At the edge of this site on the phosphocarrier protein HPr sits a histidine, the residue that carries a phosphoryl group during bacterial sugar uptake. The binder modelled against this target is a 126-residue nanobody (VHH). All structures and binding outcomes described here are computational predictions, not measurements.

Target sequence: MKKFNYIIKDQIGIHARPASLLVKKAQKYESKVTIESKGESSDAKKLMAVLSMGIKCGDEVIITIEGNDENQVYTELPNFFSEHL

Starting nanobody sequence: QVQLVETGGGLVQPGGSLRLSCTASGFTFIILSERWVRQAPGKGLEWLSGIELVSRYITYADSVKGRFTISRDNAKNTLYLQMNSLQPDDTAVYFCAAFVLILDEDTGTDYVIEYWGQGTQVTVSS

Folding the sequences together gives this model.
């Protein structure tokens, strides 16, 4: 199991475009990917669940990765956040 | 399939106003966000304004802030752009675009498609 956290910098938060890109990227991996913020968590492979979290600019998110390819996800997924969020 | 159709373009004098409409139609879809984009002759695309339907967050490009107003009639599935104080450099083809969630009930797979309208011409000239 791997974990990392990130502070959202996008002014709109996790909104339709970056959320759809995140979900698409997460769906490419075998590992379970969970996004948590403010005590609530969702499957990062489910778009409406991610959008419904209401994650805003400045919010901290915690990403939990568990599975056979978790090391690859842990290497790649933080770059997505820094580039898009 | 989802279709976006813009209306309301035309010829207007400097200082005039126009209201553009963009109506979405189709089968089983959820609009996640919508936006207005324009392309002036010989130029690239310029993003103008957007609305996030889940968060209700609205944004404007600095170039149109205070002159243009985005709004939406959810019952009609219609996006609007009210354009005031138009100047010749607002002359462009205006497009609406949307990120739309599609649920494939046969596979259970969610995916997002970007749809664009055909555009409507706005010409500001004396």
């Amino acid at each position: 199991m791997k974990k990392f956290n990130y502070i959202i910098k996008d002014q709109i938060g996790i909104h339709a475009r970056p959320a759809s890109l995140l979900v698409k990227k997460a769906q490419k991996y075998e590992s379970k990917v969970t996004i948590e913020s403010k005590g609530e968590s969702s499957d990062a492979k489910k778009l409406m669940a991610v959008l419904s979290m209401g994650i805003k600019c400045g919010d901290e998110v915690i990403i939990t990765i568990e599975g056979n390819d978790e090391n690859q996800v842990y290497t790649e997924l933080p770059n997505f956040f820094s580039e898009h969020l | 399939q989802v279709q976006l159709v813009e209306t309301g373009g035309g010829l207007v004098q400097p200082g005039g106003s126009l209201r553009l409409s963009c109506t979405a139609s189709g089968f089983t879809f959820i609009i996640l966000s919508e936006r207005w984009v324009r392309q002036a002759p010989g130029k690239g695309l310029e993003w103008l304004s957007g609305i996030e339907l889940v968060s209700r967050y609205i944004t404007y490009a600095d170039s149109v802030k205070g002159r243009f107003t985005i709004s939406r009639d959810n019952a009609k599935n219609t996006l609007y752009l009210q354009m005031n104080s138009l100047q010749p450099d607002d002359t462009a083809v205006y497009f609406c675009a949307a990120f739309v969630l599609i649920l494939d009930e046969d596979t259970g797979t969610d995916y997002v498609i970007e749809y664009w309208g055909q555009g409507t011409q706005v010409t500001v000239s004396s």

Residues are numbered sequentially along each chain, not by an antibody scheme. The starting design uses all three of its binding loops, the CDRs. In CDR2, Glu52 hydrogen-bonds to the target's histidine, His15, and to the backbone of neighbouring Ala16, while Val54 rests on target Leu51, and Tyr57 and Thr59 on target Ile12. Leu32 in CDR1 covers target Ala16. In CDR3, Phe99, Leu101 and Val112 meet target Arg17, Met48 and Ser20, respectively. Each variant is made from and compared with the best design so far, called the working design.

## Variant 1: positions 52 and 99

Glu52→Asp with Phe99→Met is predicted to weaken binding severely. The nanobody has no reliable placement on HPr, so its new contacts are unknown. Aspartate may be too short to reach target His15 and Ala16, and methionine lacks the flat ring that lies against target Arg17, but the two effects cannot be separated.

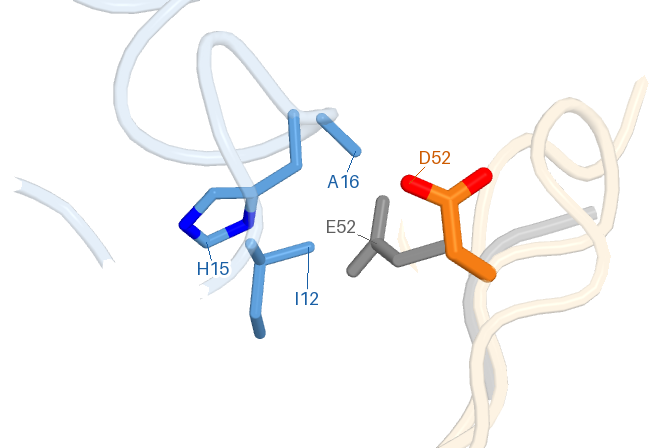
Glu52→Asp is laid onto the earlier design's pose, with the old side chain gray, the new one orange, and target Ile12, His15 and Ala16 blue. Throughout, dashed lines are the polar contacts of just the one model drawn; a bond that most other predictions lack is treated as absent in the text.

## Variant 2: positions 109 and 110

With Thr109→Lys and Asp110→Glu in CDR3, computed binding stays about level. Neither original residue holds a steady contact with HPr. Lys109 makes none either, and Glu110 only grazes target Leu47. The starting sequence remains the working design.

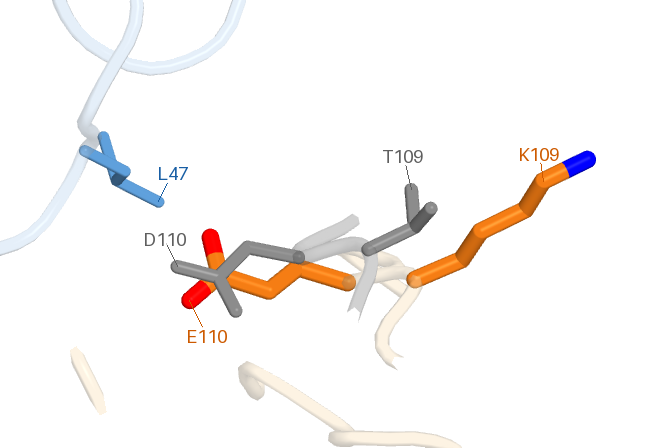
Asp110→Glu and Thr109→Lys are shown with target Leu47.

## Variant 3: positions 32 and 99

Leu32→His and Phe99→Arg send computed binding sharply down, and no dependable complex emerges. Histidine puts a polar ring where leucine covers target Ala16, while arginine would bring a positive charge up to target Arg17. Either mismatch could account for the loss.

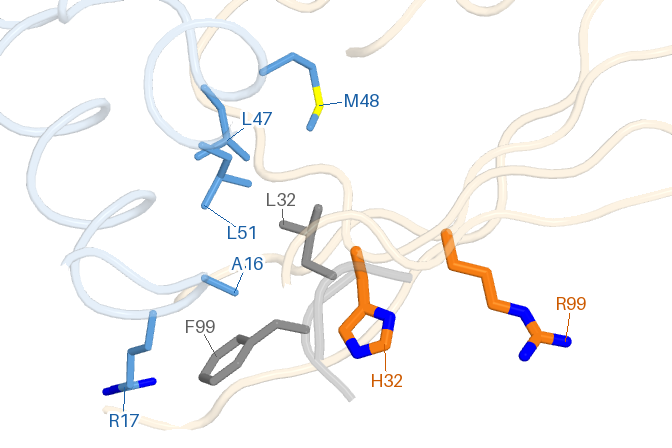
Leu32→His and Phe99→Arg appear with target Ala16, Arg17 and Leu51.

## Variant 4: position 54

Val54→Ile is predicted to be harmless but no real help. The longer CDR2 side chain keeps valine's contact with target Leu51 and also reaches Met48. There seems to be room for an extra carbon without any reward for it, and the working design keeps valine.

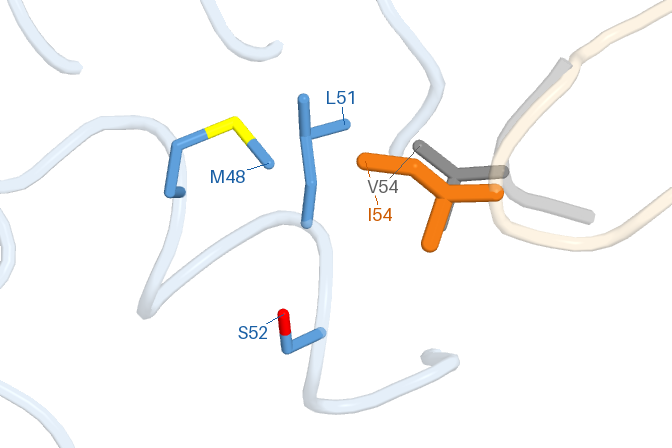
Val54→Ile is shown with target Met48, Leu51 and Ser52.

## Variant 5: positions 55 and 101

Ser55→Val and Leu101→Met together are predicted to strengthen binding, and both enter the working design. In CDR2, serine has no lasting partner, whereas valine rests against target His15. In CDR3, flexible methionine extends leucine's contact with target Met48 to include Leu47. Both add nonpolar packing, so either may supply the gain.

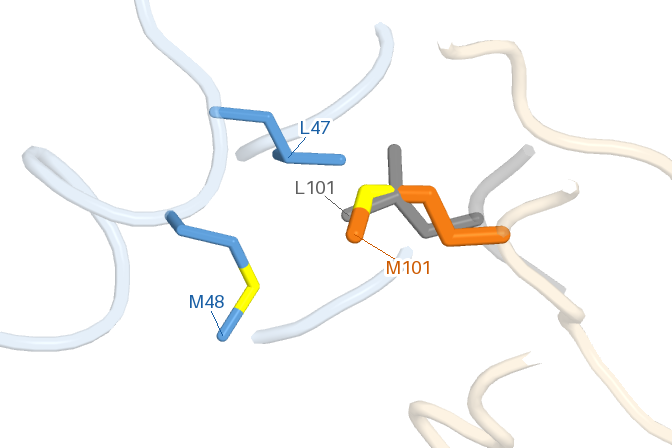
Leu101→Met is shown with target Leu47 and Met48.

## Variant 6: positions 32 and 52

The pair Leu32→Ile and Glu52→Trp is predicted to be very harmful, leaving the nanobody's position unresolved. In the working design, Leu32 spans target Ala16 and Leu51, a fit that isoleucine's different branching may disturb. Bulky tryptophan is unlikely to reproduce glutamate's hydrogen bonds to target His15 and Ala16.

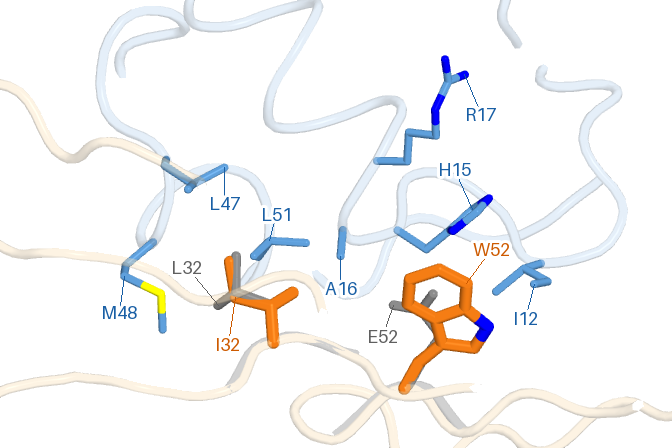
Glu52→Trp and Leu32→Ile are laid onto the earlier design's pose, with target His15, Ala16 and Leu51.

## Variant 7: position 110

With Asp110→Glu alone, computed binding goes up, and the swap is carried forward. Aspartate makes no steady contact, but glutamate lies against target Lys46 and Leu47 and hydrogen-bonds to the backbone of Leu47 and Met48. The charge is unchanged, so the extra methylene probably provides the necessary reach. The same swap forms no such bonds in variant 2, which has Lys109 and lacks Val55 and Met101, suggesting that its value depends on its surroundings.

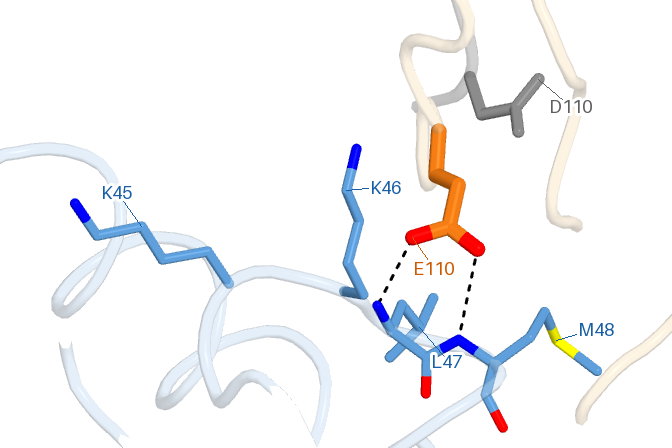
Asp110→Glu appears with target Lys45, Lys46, Leu47 and Met48.

## Variant 8: positions 32 and 52

Leu32→Phe with Glu52→Phe is predicted to weaken binding greatly, and the complex cannot be modelled with confidence. Phenylalanine at 52 has no polar atoms with which to bond to target His15 or Ala16. The ring at 32 may also crowd the space leucine fills beside target Ala16 and Leu51.

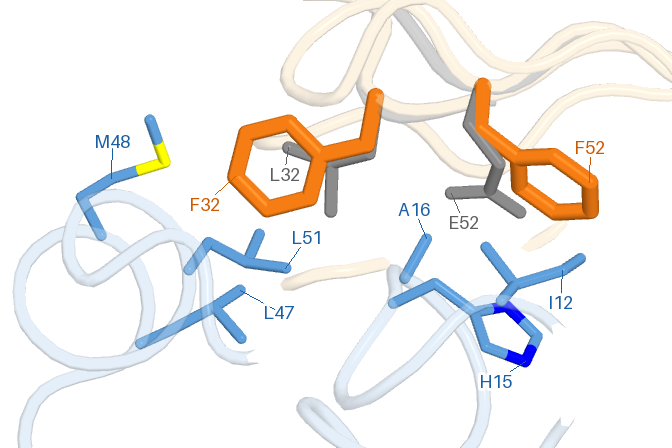
Glu52→Phe and Leu32→Phe are laid onto the earlier design's pose, with target His15, Ala16 and Leu51.

## Variant 9: positions 33 and 109

Ser33→Glu and Thr109→Lys leave computed binding essentially unchanged, and neither is kept. Position 33 in CDR1 only brushes target Ala16 before and after, and position 109 still has no steady partner, which may be why new charges are tolerated. Binder Phe99 gains contact with Ala16 without evident benefit.

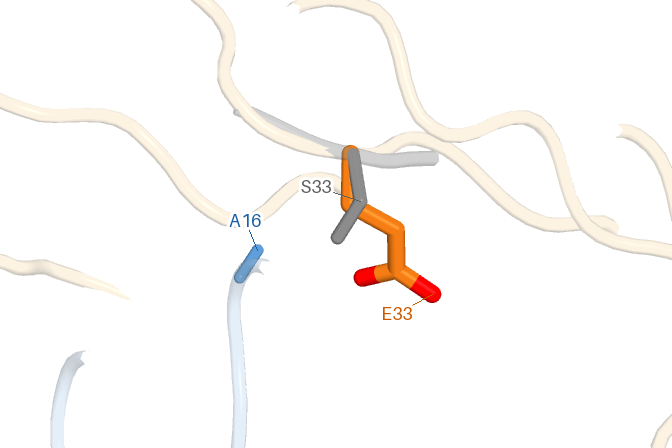
Ser33→Glu is shown with target Ala16.

## Variant 10: positions 54 and 110

After Val54→Tyr and Glu110→Lys, computed binding goes far down. Tyrosine keeps the contact with target Leu51 and adds Met48, which binder Leu32 now also reaches. Lysine loses all of glutamate's contacts, including both backbone hydrogen bonds, and may be repelled by target Lys46. That loss is a plausible cause, though tyrosine's bulk could contribute.

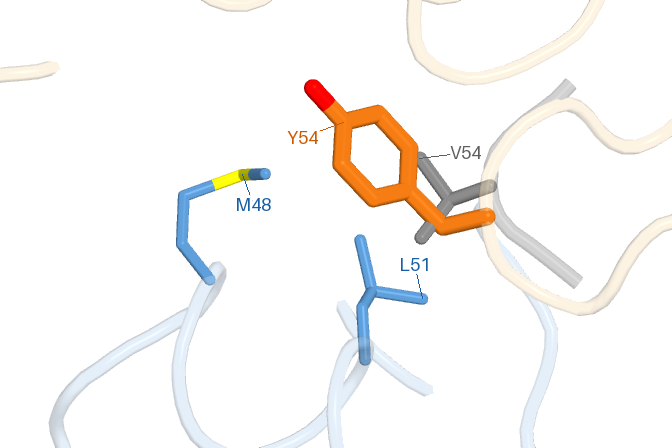
Val54→Tyr appears with target Met48 and Leu51.

## Variant 11: positions 55 and 57

Val55→Trp and Tyr57→Gln in CDR2 are predicted to be highly harmful. Tryptophan spreads beyond target His15 onto Ile12, Gly13, Ile14, Gly54 and Lys56, and bonds to the Leu51 backbone. Glutamine gives up tyrosine's hydrogen bond to target Gln11 and only skims Ile12 and Lys56. Whether the lost tyrosine or the added bulk is responsible, a wider footprint does not ensure better computed binding.

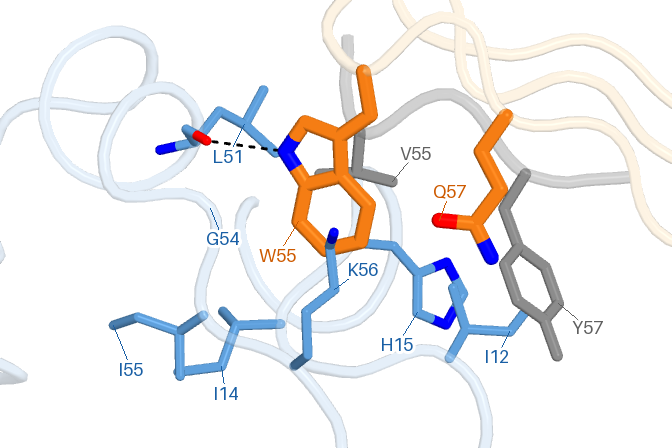
Val55→Trp and Tyr57→Gln are shown with target residues including Ile12, His15, Leu51 and Lys56.

## Variant 12: positions 35 and 114

Arg35→Lys with Glu114→Asp is predicted to be helpful, and both join the working design. In CDR3, glutamate hardly reaches target Arg17, yet the shorter aspartate forms a salt bridge with it. Lys35 in CDR1 remains a positive charge near that arginine, while binder Phe99 adds contacts with target Ala16 and Ser20. The salt bridge is an attractive explanation, but neither swap is tested alone.

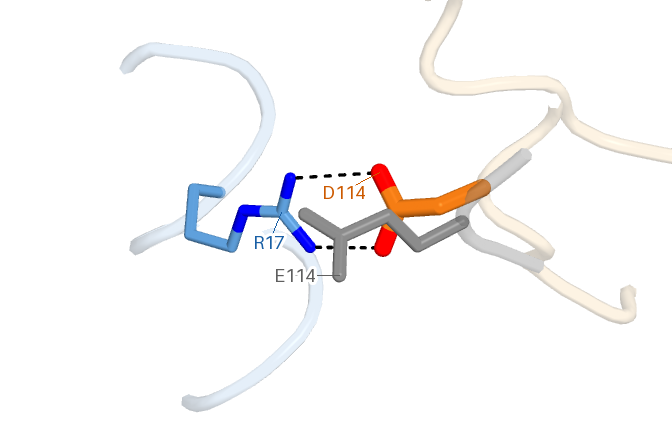
Glu114→Asp is shown with target Arg17.

## Variant 13: positions 32 and 33

Leu32→Gln and Ser33→Thr drive computed binding steeply down, with no trustworthy arrangement of the two proteins. Position 33 is peripheral and accepts glutamate in variant 9. Suspicion therefore falls on the polar glutamine, which replaces leucine's nonpolar surface against target Ala16 and Leu51, although threonine is not cleared.

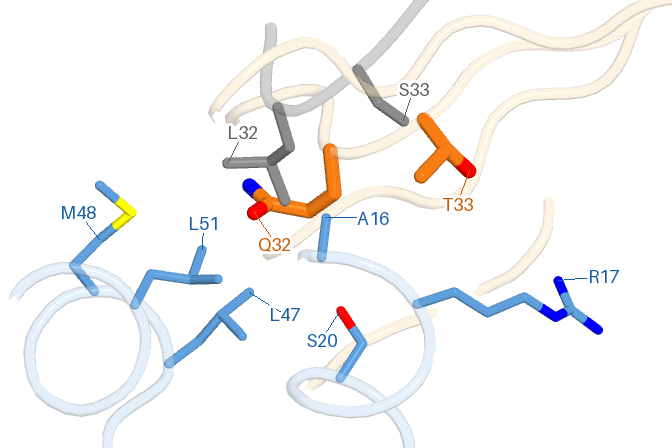
Leu32→Gln and Ser33→Thr appear with target Ala16, Arg17 and Leu51.

## Variant 14: positions 32 and 59

Combining Leu32→Phe with Thr59→Leu is predicted to weaken binding by a wide margin. Phenylalanine adds target Leu47 and Met48 to leucine's contacts, and Leu59 in CDR2 sits more fully on target Ile12 than threonine does. However, binder Glu110 loses its packing against Leu47 and both backbone hydrogen bonds. The ring may be displacing a more valuable interaction.

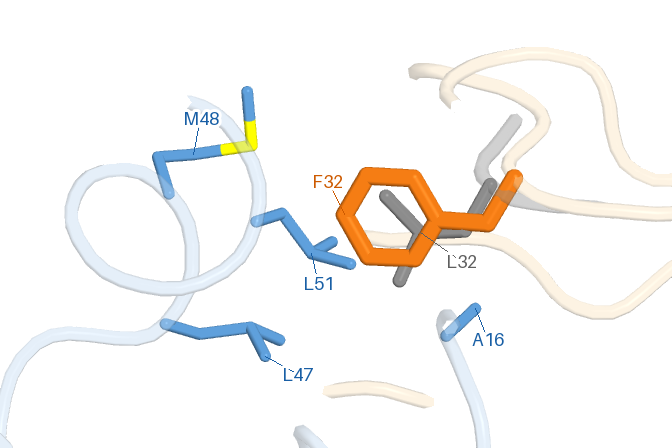
Leu32→Phe is shown with target Ala16, Leu47, Met48 and Leu51.

## Variant 15: positions 99 and 112

Phe99→Glu and Val112→Ile bring a large drop in computed binding. Glutamate forms a salt bridge with target Arg17, and binder Lys35 no longer lies close to that like charge, but the ring's contacts with target Ala16 and Ser20 disappear. Isoleucine keeps target Ser20 and adds Leu47. Charge pairing may be a poor substitute for aromatic packing here, or the larger residue at 112 may interfere.

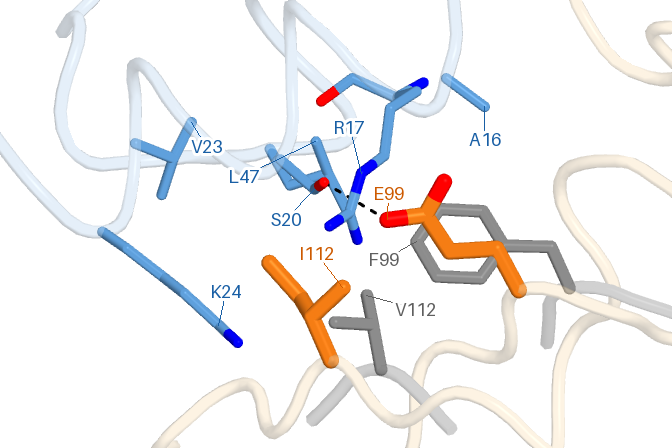
Phe99→Glu and Val112→Ile appear with target Ala16, Arg17, Ser20 and Leu47.

## Variant 16: positions 52 and 101

Glu52→His with Met101→Val is predicted to be severely harmful. Histidine lies against target Ile12 and His15 but makes neither of glutamate's hydrogen bonds. Valine, shorter than the methionine that rests on target Met48, only glances off that residue and Leu47. Both losses probably matter, in unknown proportion.

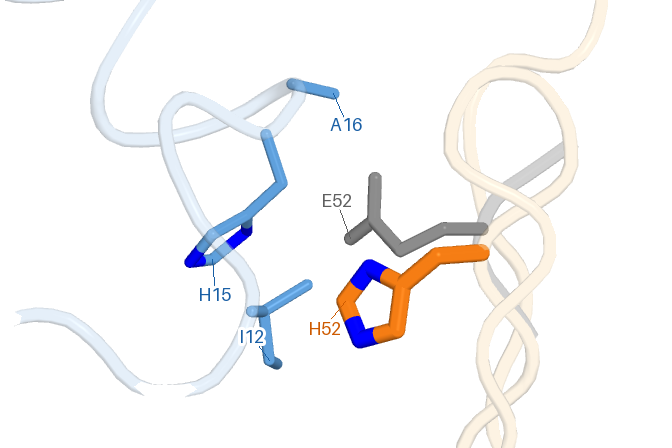
Glu52→His is shown with target Ile12, His15 and Ala16.

## Variant 17: position 112

With Val112→Trp, computed binding goes down. Tryptophan retains valine's contact with target Ser20 and reaches Val23 and Leu47, while binder Leu32 comes away from target Ala16. The large ring may shift the nanobody enough to loosen its central packing.

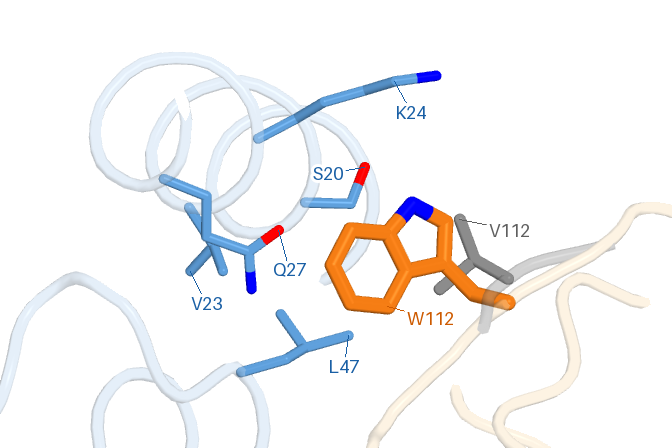
Val112→Trp appears with target Ser20, Val23 and Leu47.

## Variant 18: positions 54 and 55

Val54→Ile and Val55→Thr are predicted to weaken binding. Isoleucine again touches target Met48 and Leu51, but threonine leaves His15 and only brushes target Gly54. Binder Glu52 loses its hydrogen bond to His15, and Glu110 lets go of target Leu47 as Met101 gains contact there. Since Ile54 alone is tolerated in an earlier background, the more polar threonine is the likelier cause.

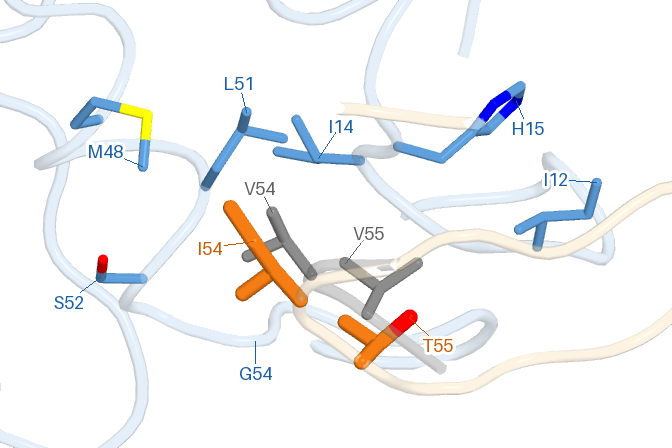
Val54→Ile and Val55→Thr are shown with target His15, Met48, Leu51 and Gly54.

## The overall best design

Variant 12 is the best of the series, carrying Arg35→Lys, Ser55→Val, Leu101→Met, Asp110→Glu and Glu114→Asp. Its computed binding is far above that of the starting design, and its interface is predicted with confidence.

Final nanobody sequence: QVQLVETGGGLVQPGGSLRLSCTASGFTFIILSEKWVRQAPGKGLEWLSGIELVVRYITYADSVKGRFTISRDNAKNTLYLQMNSLQPDDTAVYFCAAFVMILDEDTGTEYVIDYWGQGTQVTVSS

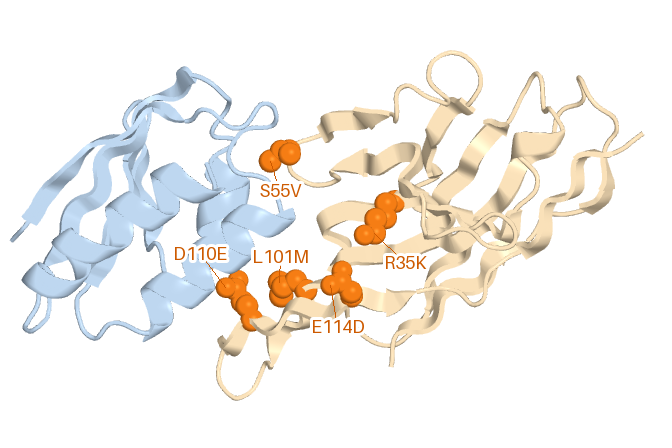
The whole final complex shows HPr in pale blue and the nanobody in pale orange, with side chains that differ from the start as orange spheres.

## What HPr wants from a binder

The predictions favor acidic side chains of a suitable length: glutamate at binder position 52 for target His15 and the Ala16 backbone, glutamate at 110 for the target's Leu47 and Met48 backbone, and aspartate at 114 for target Arg17.

Around these, they favor closely fitted packing. Binder Leu32 covers target Ala16 and Leu51, valine or isoleucine at 54 meets Leu51, Val55 rests on His15, Met101 on Met48 and Val112 on Ser20. The binder's aromatic rings suit positions 57, against target Ile12, and 99, across target Ala16, Arg17 and Ser20. Positions 33 and 109 appear permissive.

The predictions argue against replacing Glu52 or Phe99, reversing the charge at 110, placing polar residues at 32 or 55, and adding large rings at 32, 54, 55 or 112. Most of these cautions rest on paired swaps, so they are inferences about individual positions. Across the series, added bulk tends to lower computed binding when it costs an existing hydrogen bond or a central contact.